Engineer: How does a small helical binder cover a surface where charged arginines lie beside nonpolar side chains? That is the problem at this site on methylated-DNA--[protein]-cysteine S-methyltransferase from Bacteroides sp.

The target sequence is: MRLSIPEPVYLHEFPTPWGATLMLADKCGRLALCDWTSSRHFGPHLSALSTERHHRITPLLSRTAAELSEYFDGQRRAFDIPLADASTPFMAKVRSALLTIPYGEQTTYKMLAALAGMPAGVRAVARGVALNPLSIIVPCHRVVGSDHSLTGYAGGLSVKEALLNLEAANRL

The starting minibinder, 63 residues long, is: MTKEEKIKRFKKEKDKKIEKFDKIEDEYEKTGKWSEKEQLKHFKKYLKFLNEPFKKYEKIKKE

Computed backbone of the complex, before any changes:
């Protein structure tokens, strides 16, 4: 499992209407973290990815912030941000499946597990969704229960609902 | 044991272990007693676990 990252790392906090995110760029100019600072897994994600931290807006972080601003304004539907590799092959499969969910649409954990090639592992895939280090950009908020319940989200259920409503209002 | 029975047992065992990991995370949040280092160790174990049982499922599926 690849848990060390290139040093140094660069951090930038991005405020949103529903809470702050922290963005982390690796030295190769790829986004390695974009997570709600309120998330249960925020601390572990940050600790796993950084040993030396510099609070400096890099070209990658500036671009990410600009694209997030456009997203929250309803003007952006897809991100063009280079992403650091997923931590494991399992997480890579979950991420690949998540990235197929179109803006303004939703899928279920059961359908996502099938898309990820793991139809027998719905609960495990749901945990992979919860452990996603790249909130918003990798659209874990677009996965819901089969009864359309929101079930959970790193930033909290009110944030998940707000993101879904934003996307529904700007779908086209 | 049939392929279907092996898959069903794999799912049950995997879900039981997931619940065990989730209870540990719940304890972190309740007590606040785990250090950053201990939380990171648990996090790495959980990621490793999620990756390992999936490999086992793929072997059964290919039988």
């Amino acid at each position: 499992m690849r848990l060390s990252i290139p040093e140094p790392v660069y951090l930038h906090e991005f405020p949103t209407p529903w809470g702050a995110t922290l963005m982390l760029a690796d030295k190769c100019g790829r986004l390695a973290l974009c997570d709600w600072t309120s998330s249960r897994h925020f601390g572990p994600h940050l600790s796993a990815l950084s040993t030396e931290r510099h609070h400096r807006i890099t070209p990658l972080l500036s671009r990410t912030a600009a694209e997030l601003s456009e997203y929250f304004d309803g003007q952006r539907r897809a991100f063009d941000i280079p992403l650091a590799d997923a931590s494991t092959p399992f997480m890579a499969k979950v991420r690949s499946a998540l990235l197929t969910i179109p803006y303004g649409e939703q899928t279920t954990y059961k359908m996502l597990a099938a898309l990820a090639g793991m139809p027998a592992g719905v609960r495990a895939v749901a945990r992979g969704v919860a452990l996603n280090p790249l909130s918003i950009i990798v659209p874990c908020h677009r996965v819901v229960g089969s009864d359309h319940s929101l079930t959970g989200y790193a930033g909290g259920l009110s944030v998940k609902e707000a993101l879904l409503n934003l996307e529904a209002a700007n779908r086209l | 044991m049939t392929k279907e029975e092996k898959i069903k047992r794999f799912k049950k065992e995997k879900d039981k272990k997931i619940e065990k990991f989730d209870k540990i995370e719940d304890e972190y949040e309740k007590t606040g007693k785990w250090s950053e280092k201990e939380q990171l160790k648990h996090f790495k174990k959980y990621l490793k676990f999620l990756n390992e049982p999936f490999k086992k499922y793929e072997k059964i599926k290919k039988e």

Analyst: All structures and binding effects here are computed predictions, not measurements. The binder's first helix faces target R40, R123 and R127, while its second crosses target P44, F90, M91 and M118. Residues belong to the binder unless I assign them to the target. Each step is compared with the baseline, the best design so far, and its mutations carry forward only if it improves on that.

Engineer: Is D22→Y/K44→Y/F54→V likely to be harmful to binding?

Analyst: Yes, likely very harmful. No reliable bound arrangement emerges, so only the old contacts offer clues. Tyrosine removes the charge that pairs D22 with target R127, and valine has less reach than F54, which rests against target K93 and M118. K44 only grazes target L3.

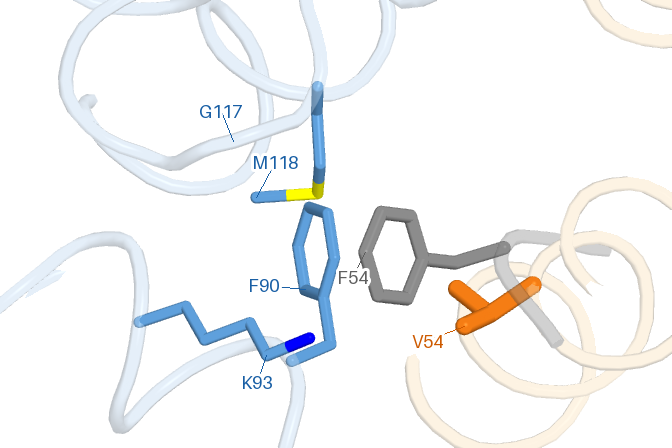
F54→V overlaid on the baseline pose, with the old side chain gray, the new one orange, and target F90, K93, G117 and M118 blue. In every panel, a dashed line is a polar contact in that particular model; a bond that most other predictions lack is treated as absent in the text.

Engineer: Tighter or looser binding after L50→W/F54→Q?

Analyst: Much looser, by prediction, and the binder's placement is uncertain. In the second helix, L50 nestles among target F90, A124 and R127. Tryptophan may crowd that spot, while glutamine replaces the neighbouring aromatic contact with a polar group.

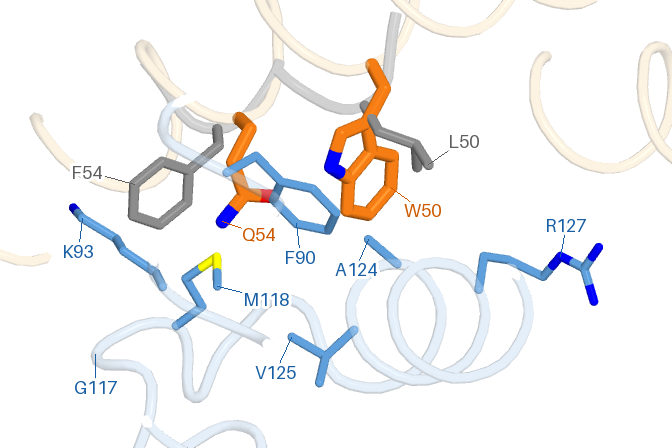
L50→W/F54→Q overlaid on the baseline pose, near target F90, K93, M118, A124 and R127.

Engineer: Does E25→D/D26→Q/Y46→Q/N51→I weaken or strengthen the association?

Analyst: It is predicted to weaken it greatly, leaving no dependable complex. E25, which bridges target R40 and R127, gets shorter, and D26 loses its charge beside target R40. Also gone are the side chains that hydrogen-bond to target R127 and the backbone of target F90. Any of these could matter.

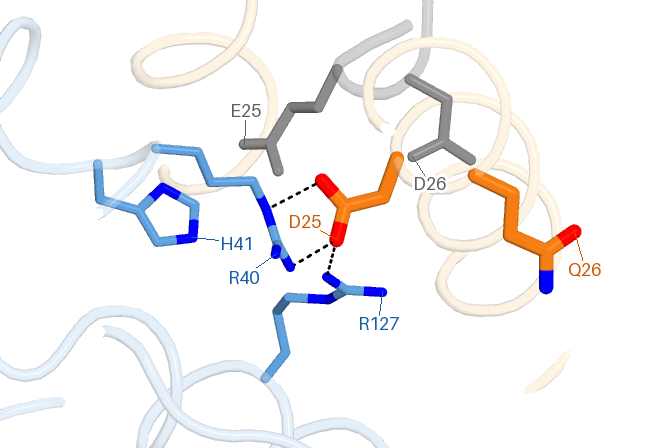
E25→D/D26→Q beside target R40, H41 and R127.

Engineer: Is E36→N/L40→M/N51→D/F54→L likely to hurt binding?

Analyst: Yes, likely badly. These span the second helix, from E36 and L40 at target S47 to N51 at target F90 and F54 at target M118. The swaps look mild, but without a trustworthy pose I cannot assign blame.

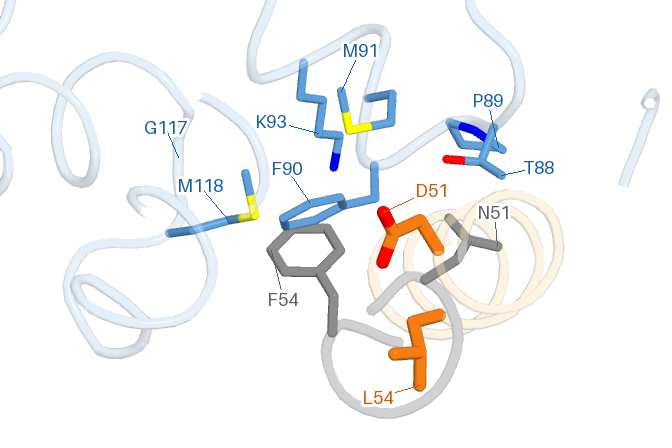
N51→D/F54→L overlaid on the baseline pose, near target T88, F90, K93 and M118.

Engineer: Is binding tighter or looser with K11→R/I18→M/E36→V/E58→H?

Analyst: Far looser in the model, with no settled placement. I18 lies against target R123, A124 and R127, and flexible methionine may fit there less well than branched isoleucine. Valine also cannot keep the hydrogen bond from E36 to target S47.

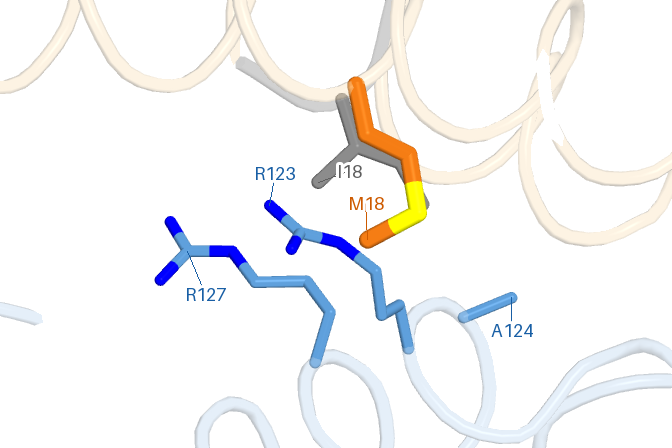
I18→M beside target R123, A124 and R127.

Engineer: Does D22→Y/L47→I weaken or strengthen the association?

Analyst: The prediction is a sharp weakening, and the new contacts cannot be read reliably. D22 again loses the charge facing target R127. Isoleucine branches closer to the backbone than leucine, which might disturb the fit of position 47 against target M91.

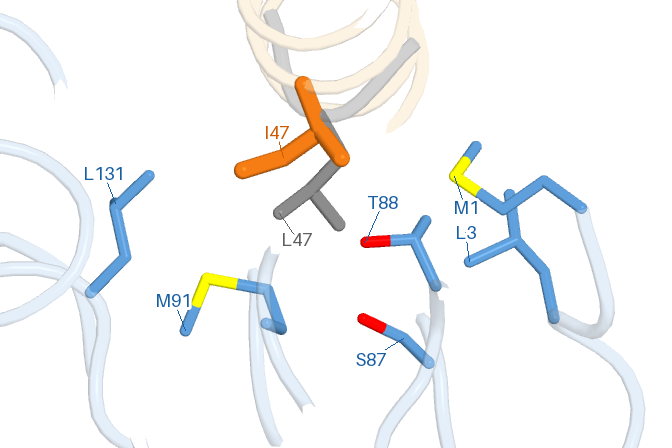
L47→I overlaid on the baseline pose, near target L3, T88, M91 and L131.

Engineer: Is K11→S/F43→H/K55→L likely to harm binding?

Analyst: No, likely beneficial, and this becomes the baseline. Small, polar S11 stays against target A120 and adds a hydrogen bond to its backbone. H43 retains target P44 but gives up target H45 and L131, while L55 makes no lasting contact. Elsewhere, F54 gains target P89, and K61 bonds to the backbone of target G117. The backbone bonds may explain the gain, though no mutation is isolated.

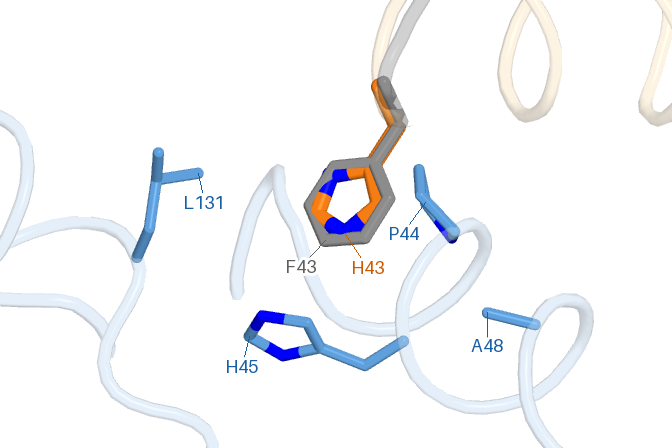
F43→H beside target P44, H45, A48 and L131.

Engineer: Tighter or looser after E36→D/Y46→L/F54→Y?

Analyst: Looser, as computed. The shorter D36 loses the hydrogen bond to target S47, and L46 leaves target R127 for target L131. Y54 keeps phenylalanine's partners, so the cost may lie elsewhere. The salt bridge from D26 to target R40 also disappears, although D22 gains one with target R123.

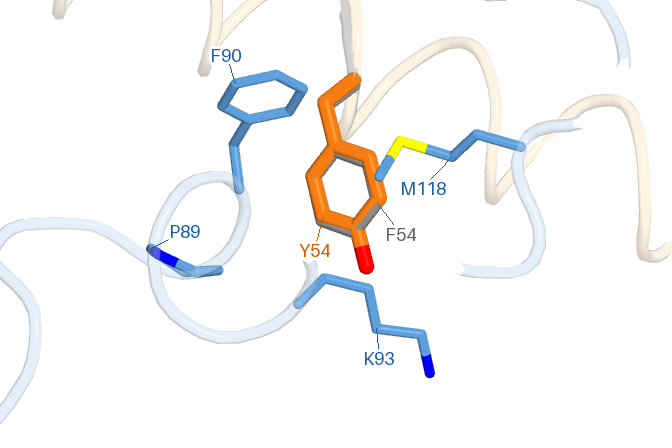
F54→Y among target P89, F90, K93 and M118.

Engineer: Does D22→F/D26→V weaken or strengthen the association?

Analyst: It is expected to weaken it greatly. F22 still leans on target R127 but cannot pair with its charge, and V26 lets go of target R40. A new salt bridge from E19 to target R123 apparently cannot compensate, suggesting that this stretch of the first helix needs its acids.

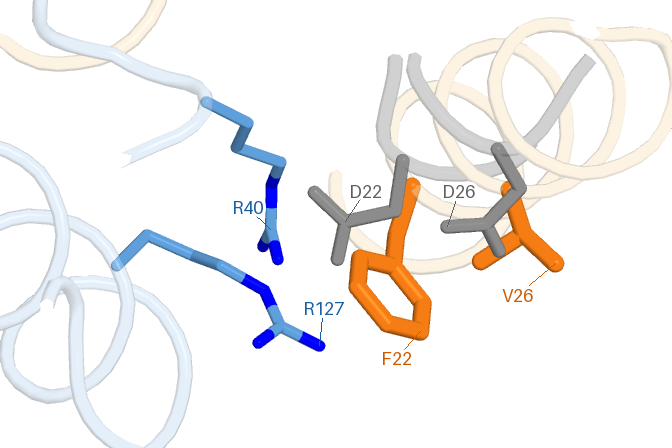
D22→F/D26→V facing target R40 and R127.

Engineer: Is Q39→K/P53→V likely to be harmful?

Analyst: No, likely beneficial, so both join the baseline. Direct contacts explain little: K39 only brushes target P44, as glutamine does, and V53 skims target M118 and A124. Replacing proline may make the second helix more regular, helping Y57 settle against target A120 and hydrogen-bond to its backbone. Meanwhile, K14 loses target A124, and E36 its bond to target S47.

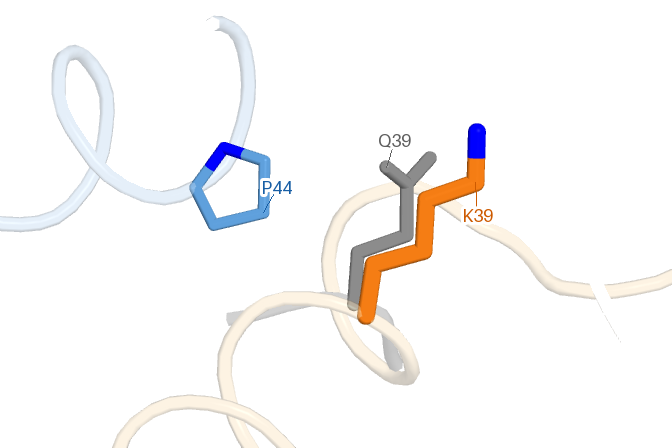
Q39→K beside target P44.

Engineer: Tighter or looser binding after S11→A/E29→K/N51→R/F54→R?

Analyst: Much looser is the prediction, with no credible docking. Alanine lacks the hydroxyl for bonding to target A120. The other mutations put positive charge near target R40 and K93, possibly causing repulsion, and replace side chains that fit against target F90.

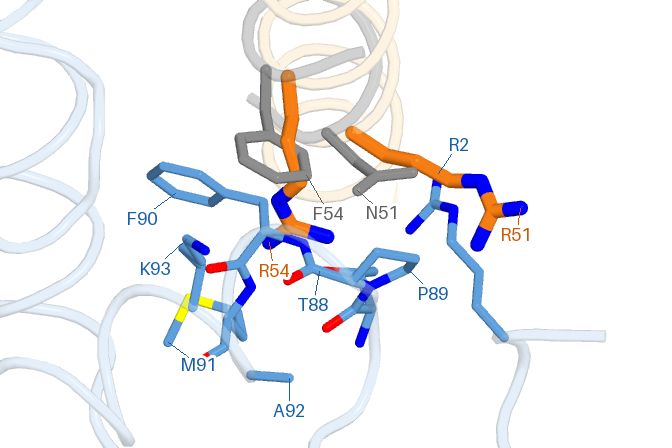
N51→R/F54→R overlaid on the baseline pose, near target T88, P89, F90 and K93.

Engineer: Does E19→D/W34→F/K44→L/K56→E weaken or strengthen the association?

Analyst: It strengthens it in the model, and all four carry forward. D19 forms a salt bridge with target R123, which glutamate hardly contacts. L44 meets nonpolar target M1 and L3, where lysine has no stable hold, and L47 gains target L131. F34, in the loop, and E56 stay off the target, so D19 and L44 are the more plausible contributors.

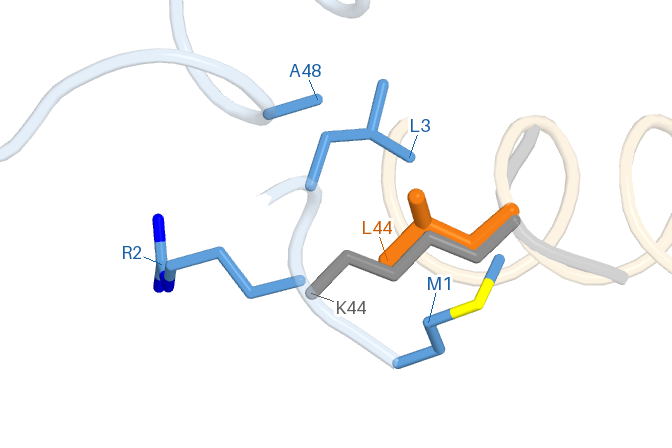
K44→L beside target M1, R2, L3 and A48.

Engineer: Is I7→E/D26→S/Y28→F/L50→W likely to damage binding?

Analyst: Yes, likely severely. S26 loses the salt bridge to target R40, although D15 and E29 gain bridges. W50 keeps leucine's partners, but I18 loses target A124 and R127, and L47 loses target L131, as though the large ring displaces its neighbours. Contacts at positions 7 and 28 hardly change.

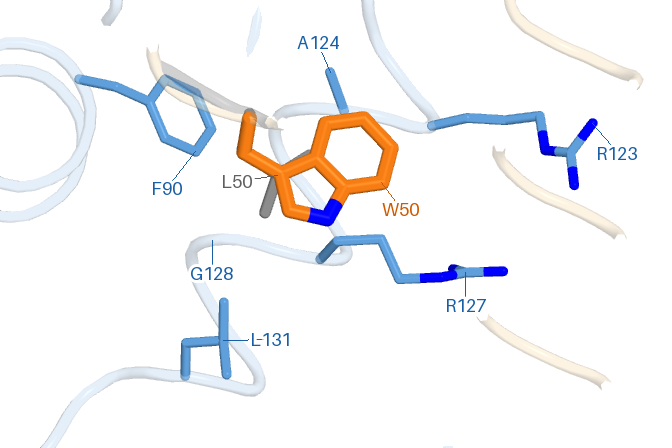
L50→W among target F90, A124, R127 and L131.

Engineer: Tighter or looser with E29→S/H43→W/L44→D/Y57→R?

Analyst: Predicted to be looser. Charged D44 gives up leucine's close fit against target M1 and L3. R57 keeps target M118 but loses target P119 and A120, including the backbone bond, and S29 scarcely reaches target R40. W43 adds target A48, seemingly too little to offset these losses.

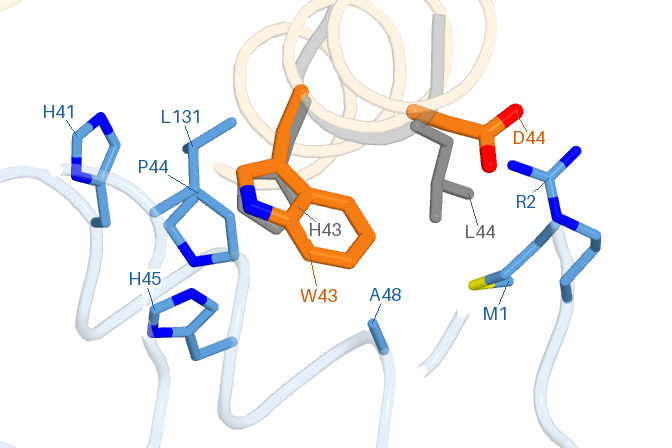
H43→W/L44→D near target M1, R2, P44, H45 and A48.

Engineer: Does D22→E/L50→D weaken or strengthen the association?

Analyst: The computed association is far weaker. E22 keeps its charge but switches from target R127 to target R123. D50 holds only target F90, losing target A124 and R127. Burying a carboxylate in leucine's place is probably costly, even near an arginine.

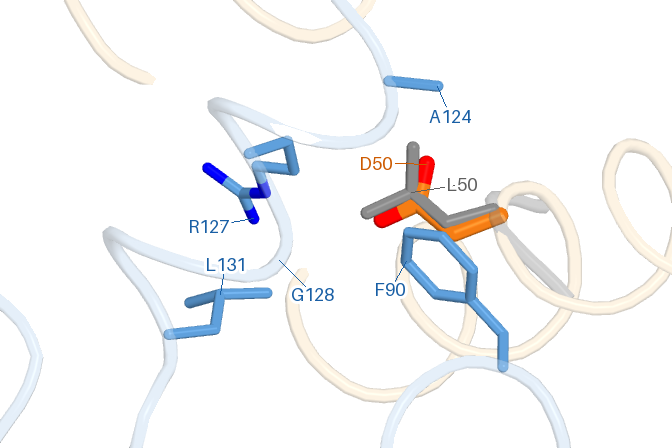
L50→D among target F90, A124, R127 and L131.

Engineer: Is D15→W/K39→I/V53→R/Y57→W likely to be harmful to binding?

Analyst: Yes, likely very harmful. W15 makes only glancing contact with target R123, where aspartate sits closely, and R53 finds no steady partner. W57 retains tyrosine's packing but moves its backbone hydrogen bond from target A120 to target G117, and S11 also loses its packing against target A120. I39 gains closer contact with target P44, apparently not enough.

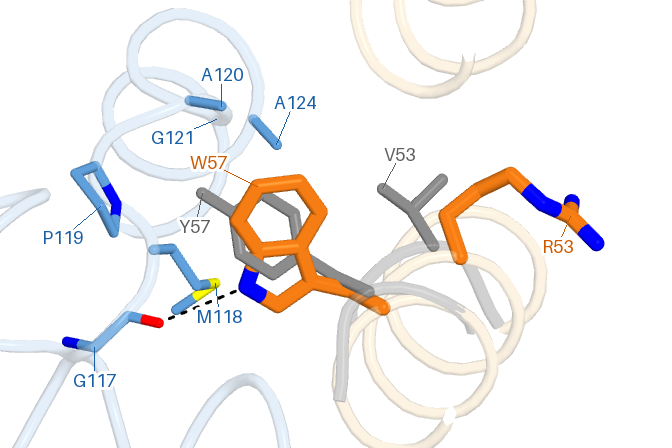
V53→R/Y57→W near target G117, M118, P119, A120 and A124.

Engineer: Which design is best overall?

Analyst: The one carrying K11→S/E19→D/W34→F/Q39→K/F43→H/K44→L/P53→V/K55→L/K56→E. It is predicted to bind far better than the start, with a confidently modelled interface.

Its sequence is: MTKEEKIKRFSKEKDKKIDKFDKIEDEYEKTGKFSEKEKLKHHLKYLKFLNEVFLEYEKIKKE

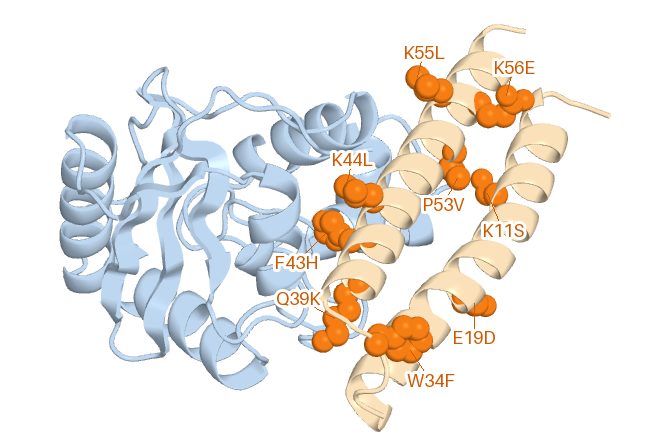
The final complex, with the target pale blue, the binder pale orange and the side chains that differ from the start as orange spheres.

Engineer: What does this target want from a binder?

Analyst: The predictions favor an acidic first helix, with D19, D22, E25 and D26 pairing with target R123, R127 and R40, and nonpolar I18 lying alongside. On the second helix, they favor leucines at 44, 47 and 50 over target L3, M91 and F90, with aromatic Y46 against target R127 and F54 against target P89 and M118. S11, N51, Y57 and K61 supply hydrogen bonds to the target's backbone, and valine appears preferable to proline at 53.

They argue against removing the acids at 22 and 26, putting charge at 44 or 50, enlarging 50 to tryptophan, or giving up the ring at 54 or the tyrosine at 57. Because every step combines mutations, each of these preferences remains an inference.